Q: The target is a glutaredoxin family protein from an Actinomycetes bacterium: MQSITVRLIGKPGCHLCDEANLVIEQVVKSFSNVVVEHRNLSEKTEWESEYGDKIPVIHIDDQEFAYWRVDAGALADELLSRGGLPEASESE

The starting antibody Fv, numbered sequentially along each chain, is: VH: QVQLVESGGGLIQPGGSLRLSCAASGFTISTYYMSWVRQAPGKGLEWVSVIYLSGDTDYADSVKGRFTISRDNSKNTLYLQMNSLRAEDTAVYYCAREHPAGFYFLYWGQGTLVTVSS VL: QSALTQPPSASGSPGQSVTISCTGTSSDIGGHDFVSWYQQHPGKAPKLMIYEVSNRASGVPDRFSGSKSGNTASLTVSGLQAEDEADYYCSSVKSSDKLIVFGGGTKLTVL

Predicted complex (target, then binder):
């Protein structure tokens, strides 16, 4: 079973990072094979160079998907297209 | 169908207070970033305030400390509490829904006029 | 004052094309694609015309187009019609605080 990784690259004190994480966590809990990874911008020099003013940056399996904000519907659609497995749960 | 309806505008003296309301229908207000945007008579658009998904808020410097944006999720309604009003706050106030990822406003109310005059 | 500079007015005759500019900096126009254009008729709320530089909002005629080069975004209205007479505002995002900012507006007159 292939796992899909949604990575949020951000930094402490980043309010948009917190907002994006709310969206990501809500979407990801609807899938059985998707994990969330939180990384700090400072972990890689190339991230600081490329993403300095763009955080949060959201990757799906090492590919940039979005920055600053993420749309719940667009994320769900992309995860489905990459083989995400929906949980069999019902919303009221 | 998404709809935003502002109310609560009127004539007020400098130093006074007003609370604006924006009744939302066709969507759940807490799942979007919501903003107030104002336009002084004969002037351009000015962003005023936003409330985020978390409930955190931001304000334009011109209103910070005097205005408070809030929402009541049970009534699906956005508010703008305006205190210490000044003549330069005279404007039509629009309620607007931000696209969740795009930093633009597809849906606007028709606005409510606030006039601050002695 | 507005952080984004638009000409205060523009004009053209029916059938002509007019381009309205919106100039900022690398931190609000040049460095990202969150640029939008709004049309506003007198007494009405703004209407989204273009989002993310060049995408037309639903129901907007294809004679409205958007583009960007460097720190300047442009709205082009081709085949001008009388109903295009309105105020036009650009908007973008300041990279420093991620807050939305509007241009000062351009009054488009159809001669």

A: All structures and binding outcomes here come from computation, not from experimental measurement.

Q: What happens with heavy His99 to Arg in CDR-H3, together with light Phe34 to Leu in CDR-L1?

A: Predicted binding is far weaker. Originally, heavy His99 only grazes target Arg69 and Asp71, while light Phe34 rests against target Tyr67 and Trp68. The new design has no reliable modelled placement, so its contacts cannot be read and neither replacement can be singled out. The starting design remains the current lead.

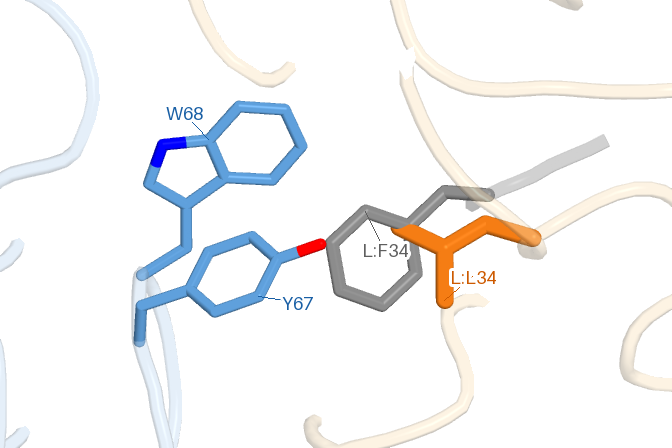
Light Phe34 to Leu near target Tyr67 and Trp68, with the old side chain gray, the new one orange and target residues blue. The close-ups each come from a single predicted structure, whose polar contacts are dashed; the text follows the consensus of the predictions, so the two can differ.

Q: What about light His32 to Tyr, in CDR-L1?

A: It is predicted to be neutral. Either ring lies against target Tyr67 and Trp68, so the two seem interchangeable here. Light Lys98 gains a hydrogen bond to the backbone of target Asp53, without evident benefit. The histidine stays.

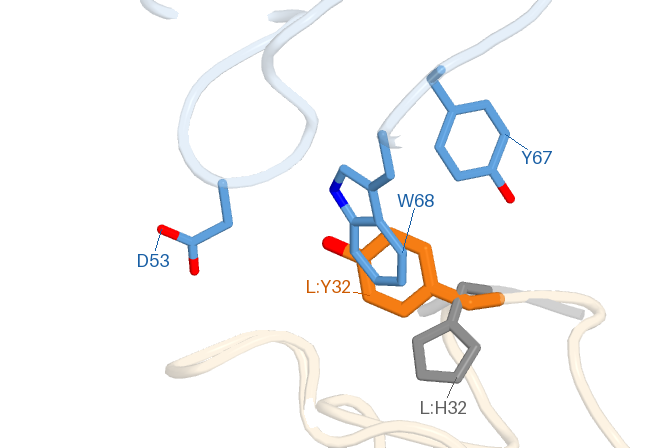
Light His32 to Tyr, with target Asp53, Tyr67 and Trp68.

Q: How does heavy Tyr33 to Trp fare, in CDR-H1?

A: The score is essentially level. Tryptophan keeps tyrosine's packing on target Glu19 and Arg69, reaches target Leu16 and hydrogen-bonds to Glu19. Backbone hydrogen bonds appear elsewhere, while heavy Ala101 loses touch with target Arg69. More contacts need not mean a better design, and Tyr33 is retained.

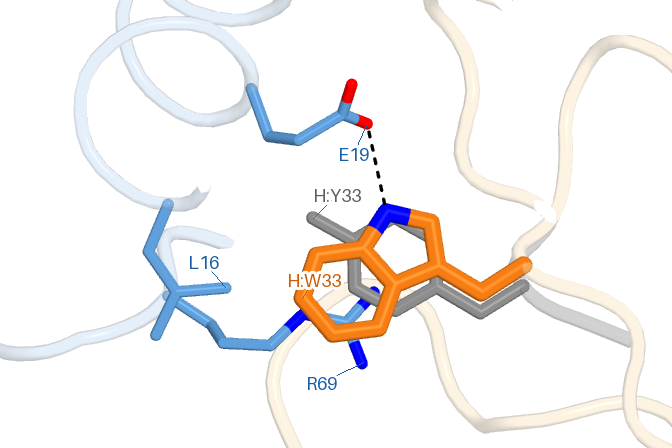
Heavy Tyr33 to Trp, with target Leu16, Glu19 and Arg69.

Q: And heavy Leu53 to Ile, in CDR-H2?

A: This is predicted to diminish binding. Both residues hydrogen-bond to target Glu19 through the backbone, but heavy Ala101 no longer meets target Arg69. That loss also accompanies the neutral tryptophan design, so it explains little. Isoleucine's branching near the backbone may suit the loop less well. Leucine stays.

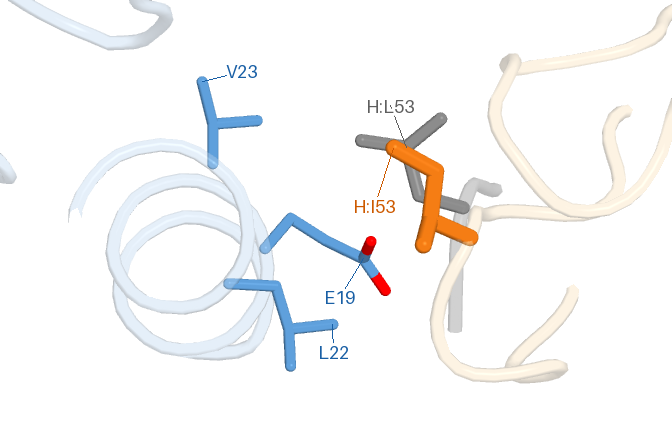
Heavy Leu53 to Ile, with target Glu19, Leu22 and Val23.

Q: What does light Ser95 to Glu do, in CDR-L3?

A: Predicted binding hardly changes. Glutamate touches target Trp68 as serine does, but brings a negative charge near target Asp53. Heavy His99 meanwhile settles against target Asp71. Any repulsion seems mild or offset, and the current lead is unchanged.

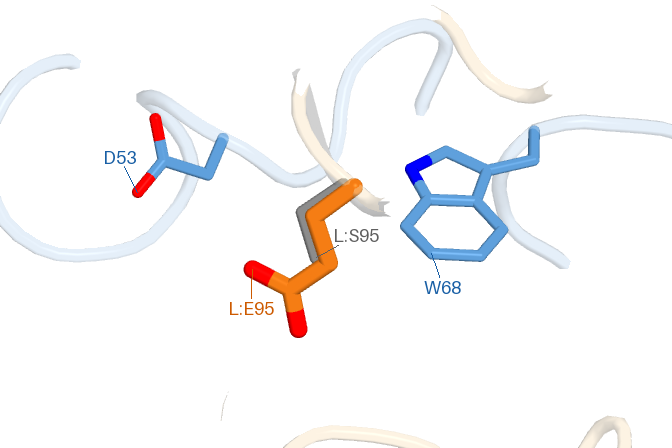
Light Ser95 to Glu, with target Asp53 and Trp68.

Q: And light Lys98 to Phe, in the same loop?

A: The replacement is predicted to boost binding. Both side chains lie against target Leu16 and Trp68, but a nonpolar ring probably suits these hydrophobic partners better than a chain with a charged tip. The gain comes even though heavy Tyr33 loses its packing on target Glu19, and light Val93 on target Trp68. This becomes the current lead.

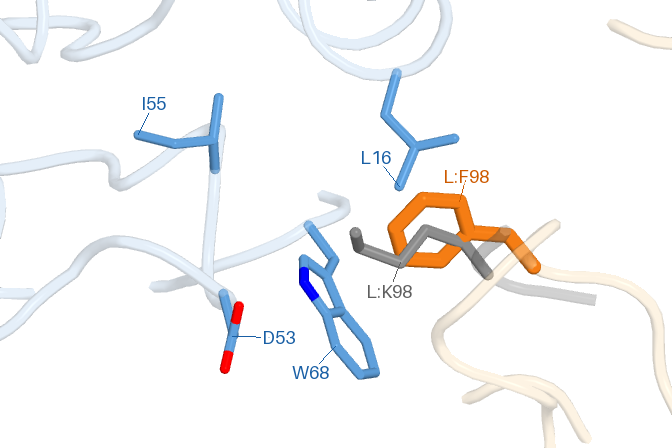
Light Lys98 to Phe, with target Leu16, Asp53, Ile55 and Trp68.

Q: What follows from heavy Pro100 to Ala, in CDR-H3?

A: That design is inferior by the score. Proline sits against target Asp71, whereas alanine only brushes target Arg69, Val70 and Asp71. The ring likely supplies both contact surface and a restraint on the loop's shape, so it is kept.

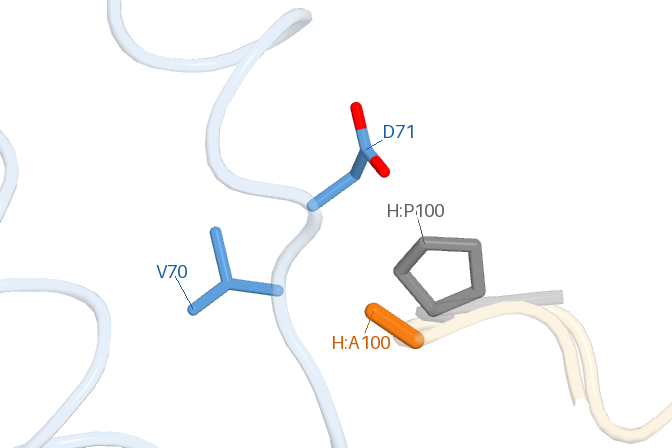
Heavy Pro100 to Ala, with target Val70 and Asp71.

Q: What about light Phe34 to Leu on its own?

A: It is predicted to be beneficial, and joins light Phe98 in the current lead. Phenylalanine touches target Tyr67 and Trp68, leucine only Trp68. Light Ser95 leaves that tryptophan, but heavy Tyr33 regains target Glu19, and heavy Gly102 forms a backbone hydrogen bond to target Arg69. The smaller side chain may let the loops seat better. This casts suspicion on heavy Arg99 in the earlier pair, although that design also lacks light Phe98.

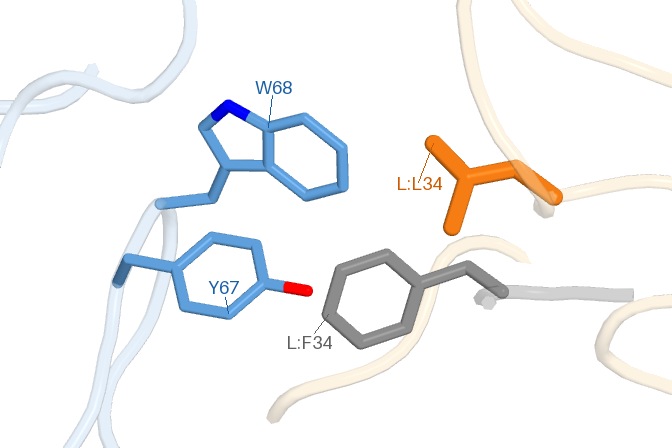
Light Phe34 to Leu, with target Tyr67 and Trp68.

Q: How does heavy Tyr33 to Glu compare?

A: It is predicted to be strongly deleterious. Glutamate forms a salt bridge with target Arg69, but gives up the ring's packing on that residue and Glu19, and puts like charge beside Glu19. New contacts from heavy Glu98, His99 and Phe103 do not compensate. Since tryptophan is tolerated, the position appears to favor an uncharged aromatic. Tyrosine stays.

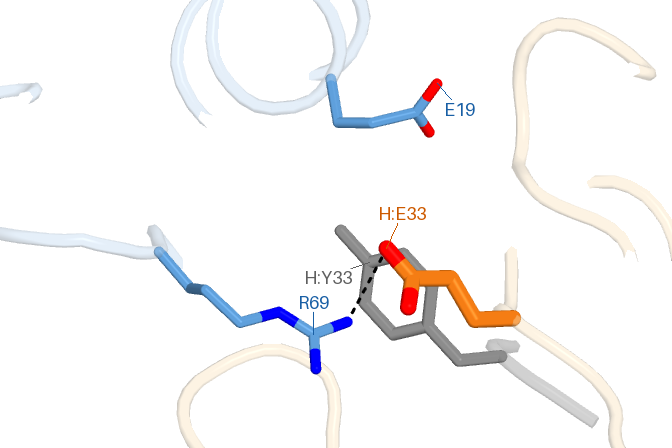
Heavy Tyr33 to Glu, with target Glu19 and Arg69.

Q: And heavy Ser54 to Ala, in CDR-H2?

A: Predicted binding is much weaker. Serine hydrogen-bonds to target Glu19 through both backbone and side chain, while alanine keeps only the backbone bond. Light Ser95 returns to target Trp68, but the missing hydroxyl, a good partner for a carboxylate, probably matters far more. The replacement is dropped.

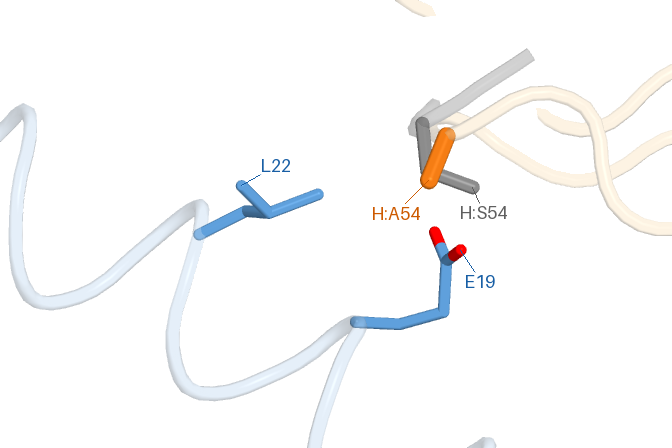
Heavy Ser54 to Ala, with target Glu19 and Leu22.

Q: What about heavy Asp56 to Ser in CDR-H2, plus heavy Ala101 to Arg in CDR-H3?

A: Together they are predicted to diminish binding. Serine removes a like charge near target Glu19, but also most of aspartate's contact with target His15. Alanine nestles against target Arg69 and Asp71, whereas arginine meets Val70 and Asp71 without forming a salt bridge. Either loss of packing could be responsible, and neither replacement is kept.

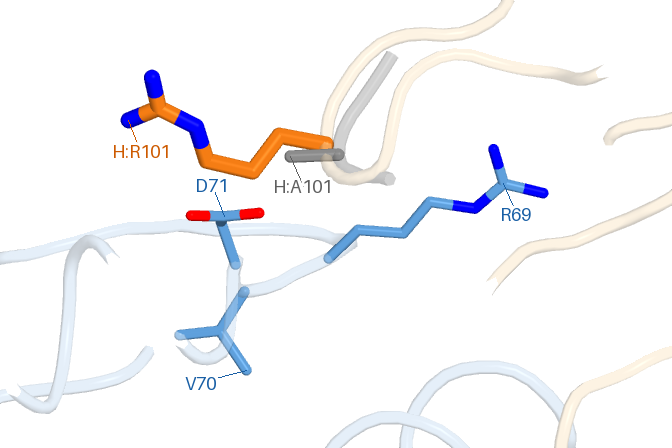
Heavy Ala101 to Arg, with target Arg69, Val70 and Asp71.

Q: How do heavy Ser54 to Thr and light His32 to Tyr fare together?

A: The pair is superior by the score, and both enter the current lead. Threonine preserves serine's two hydrogen bonds to target Glu19 and adds packing on Glu19 and Leu22, plausibly through its extra methyl group. Light residue 32 touches target Trp68 before and after. Tyrosine's earlier neutrality points toward threonine, but neither is tested alone in this background.

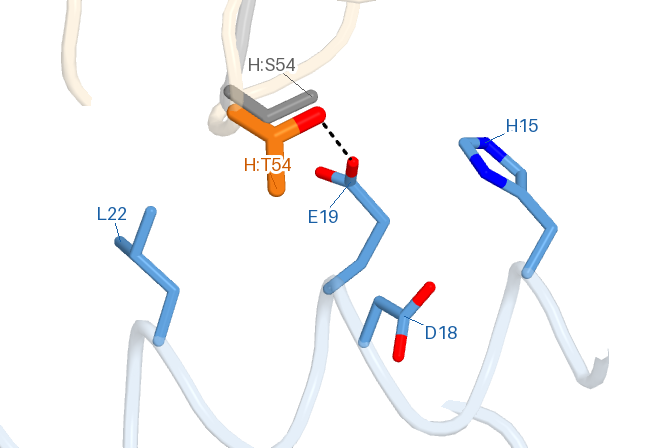
Heavy Ser54 to Thr, with target His15, Asp18, Glu19 and Leu22.

Q: What happens with heavy Thr54 to Val?

A: Predicted binding is weaker. Valine has nearly the same shape and keeps the backbone bond to target Glu19 and the packing on Glu19 and Leu22, but it cannot make the side-chain hydrogen bond. The score falls even though heavy Asp56 no longer sits close to Glu19's charge. As with alanine, the hydroxyl seems to be what is missed, so threonine stays.

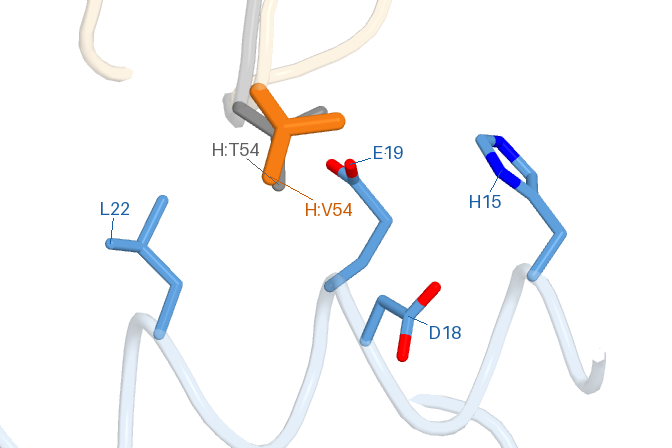
Heavy Thr54 to Val, with target His15, Asp18, Glu19 and Leu22.

Q: And heavy Leu53 to Met, with heavy Phe103 to Trp in CDR-H3?

A: This combination is predicted to be deleterious. Methionine retains the backbone bond to target Glu19 and reaches target Val23. Tryptophan retains phenylalanine's contacts with target Trp68 and Arg69 and adds Leu16. These gains do not explain the decline, which cannot be assigned to either replacement. Both are left out.

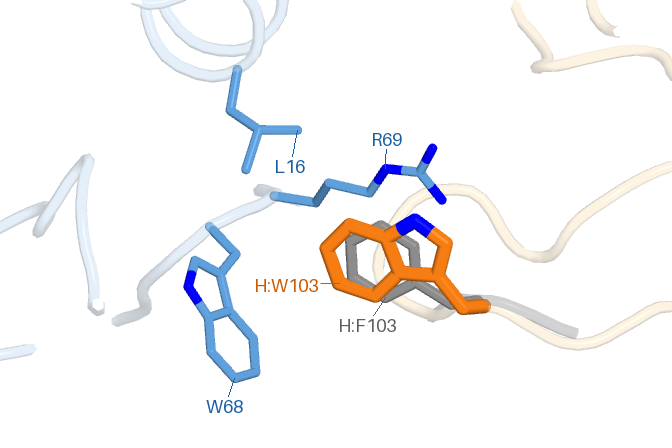
Heavy Phe103 to Trp, with target Leu16, Trp68 and Arg69.

Q: What does heavy Pro100 to Glu do?

A: It is inferior by the score. Proline's packing on target Asp71 gives way to two negative charges side by side. Repulsion may contribute, but uncharged alanine also scores lower, so losing the ring is the likelier common cause. Proline remains.

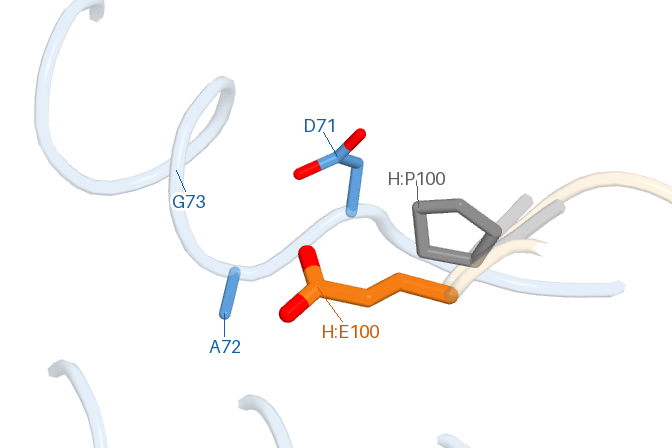
Heavy Pro100 to Glu, with target Asp71, Ala72 and Gly73.

Q: What about heavy Leu106 to Asp in CDR-H3, with light Ile100 to Pro in CDR-L3?

A: The pair is predicted to be neutral. Neither position has a consistent target contact before or after, which may be why such different side chains are tolerated. Heavy Ala101 slips off target Arg69 at no evident cost. The current lead stands.

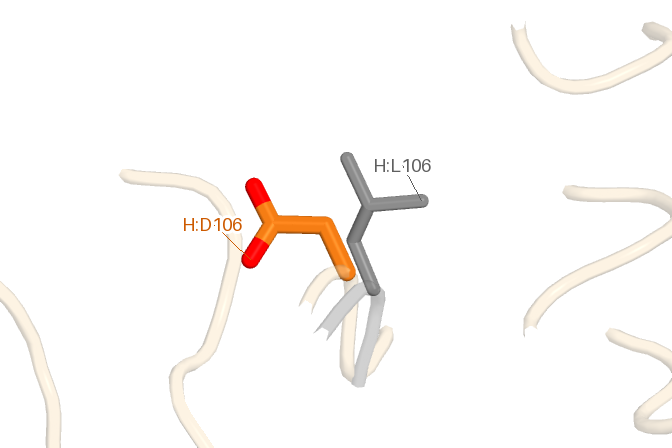
Heavy Leu106 to Asp, with no target residue near enough to draw.

Q: And light Asn55 to Lys, in CDR-L2?

A: Predicted binding stays about the same. Neither side chain steadily touches the target, so the added positive charge apparently finds no partner. Asparagine is kept.

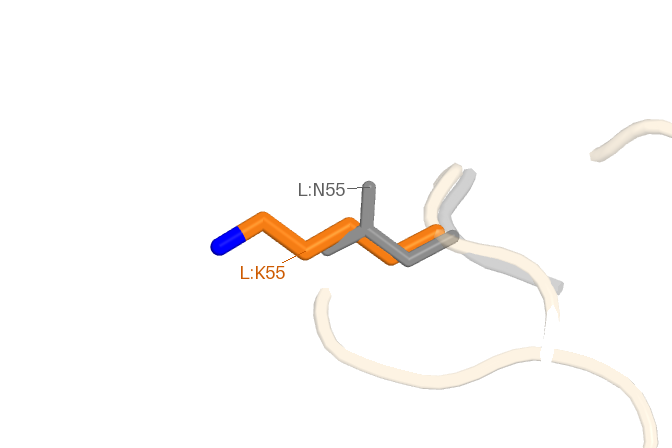
Light Asn55 to Lys, with no target residue near enough to draw.

Q: Which design is best overall?

A: It is the one carrying heavy Ser54 to Thr, light His32 to Tyr, light Phe34 to Leu and light Lys98 to Phe. It is far superior to the start by the score, and its interface is modelled with confidence.

Its sequence is: VH: QVQLVESGGGLIQPGGSLRLSCAASGFTISTYYMSWVRQAPGKGLEWVSVIYLTGDTDYADSVKGRFTISRDNSKNTLYLQMNSLRAEDTAVYYCAREHPAGFYFLYWGQGTLVTVSS VL: QSALTQPPSASGSPGQSVTISCTGTSSDIGGYDLVSWYQQHPGKAPKLMIYEVSNRASGVPDRFSGSKSGNTASLTVSGLQAEDEADYYCSSVKSSDFLIVFGGGTKLTVL

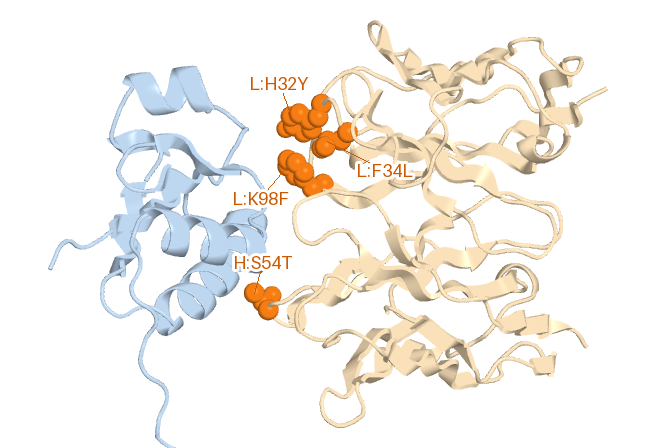
The whole final complex, with the target pale blue, the binder pale orange and side chains that differ from the start as orange spheres.

Q: What does this target want from a binder?

A: At the helical patch around target Glu19, the predictions favor backbone hydrogen bonds from heavy 53 and 54 and a hydroxyl at heavy 54, where threonine also reaches target Leu22. Leucine is preferred to isoleucine at heavy 53, and heavy Tyr52 and Asp56 cover target His15. Heavy 33 calls for an aromatic ring that spans target Glu19 and Arg69.

Along the target loop from Trp68 to Asp71, the favored design has a salt bridge from heavy Glu98 to Arg69, a backbone bond from heavy Gly102 to Arg69, and packing from heavy Pro100, Ala101 and Phe103. Around target Trp68, the predictions favor uncharged packing: phenylalanine at light 98, which also meets target Leu16, leucine at light 34, and a ring such as tyrosine at light 32.

They argue against removing the hydroxyl at heavy 54, placing glutamate at heavy 33, or trading heavy Pro100 for alanine or glutamate. Arginine at heavy 99 or 101 is suspect, though seen only in pairs. Extra bulk that merely adds contacts, and replacements away from the interface, bring no predicted gain here.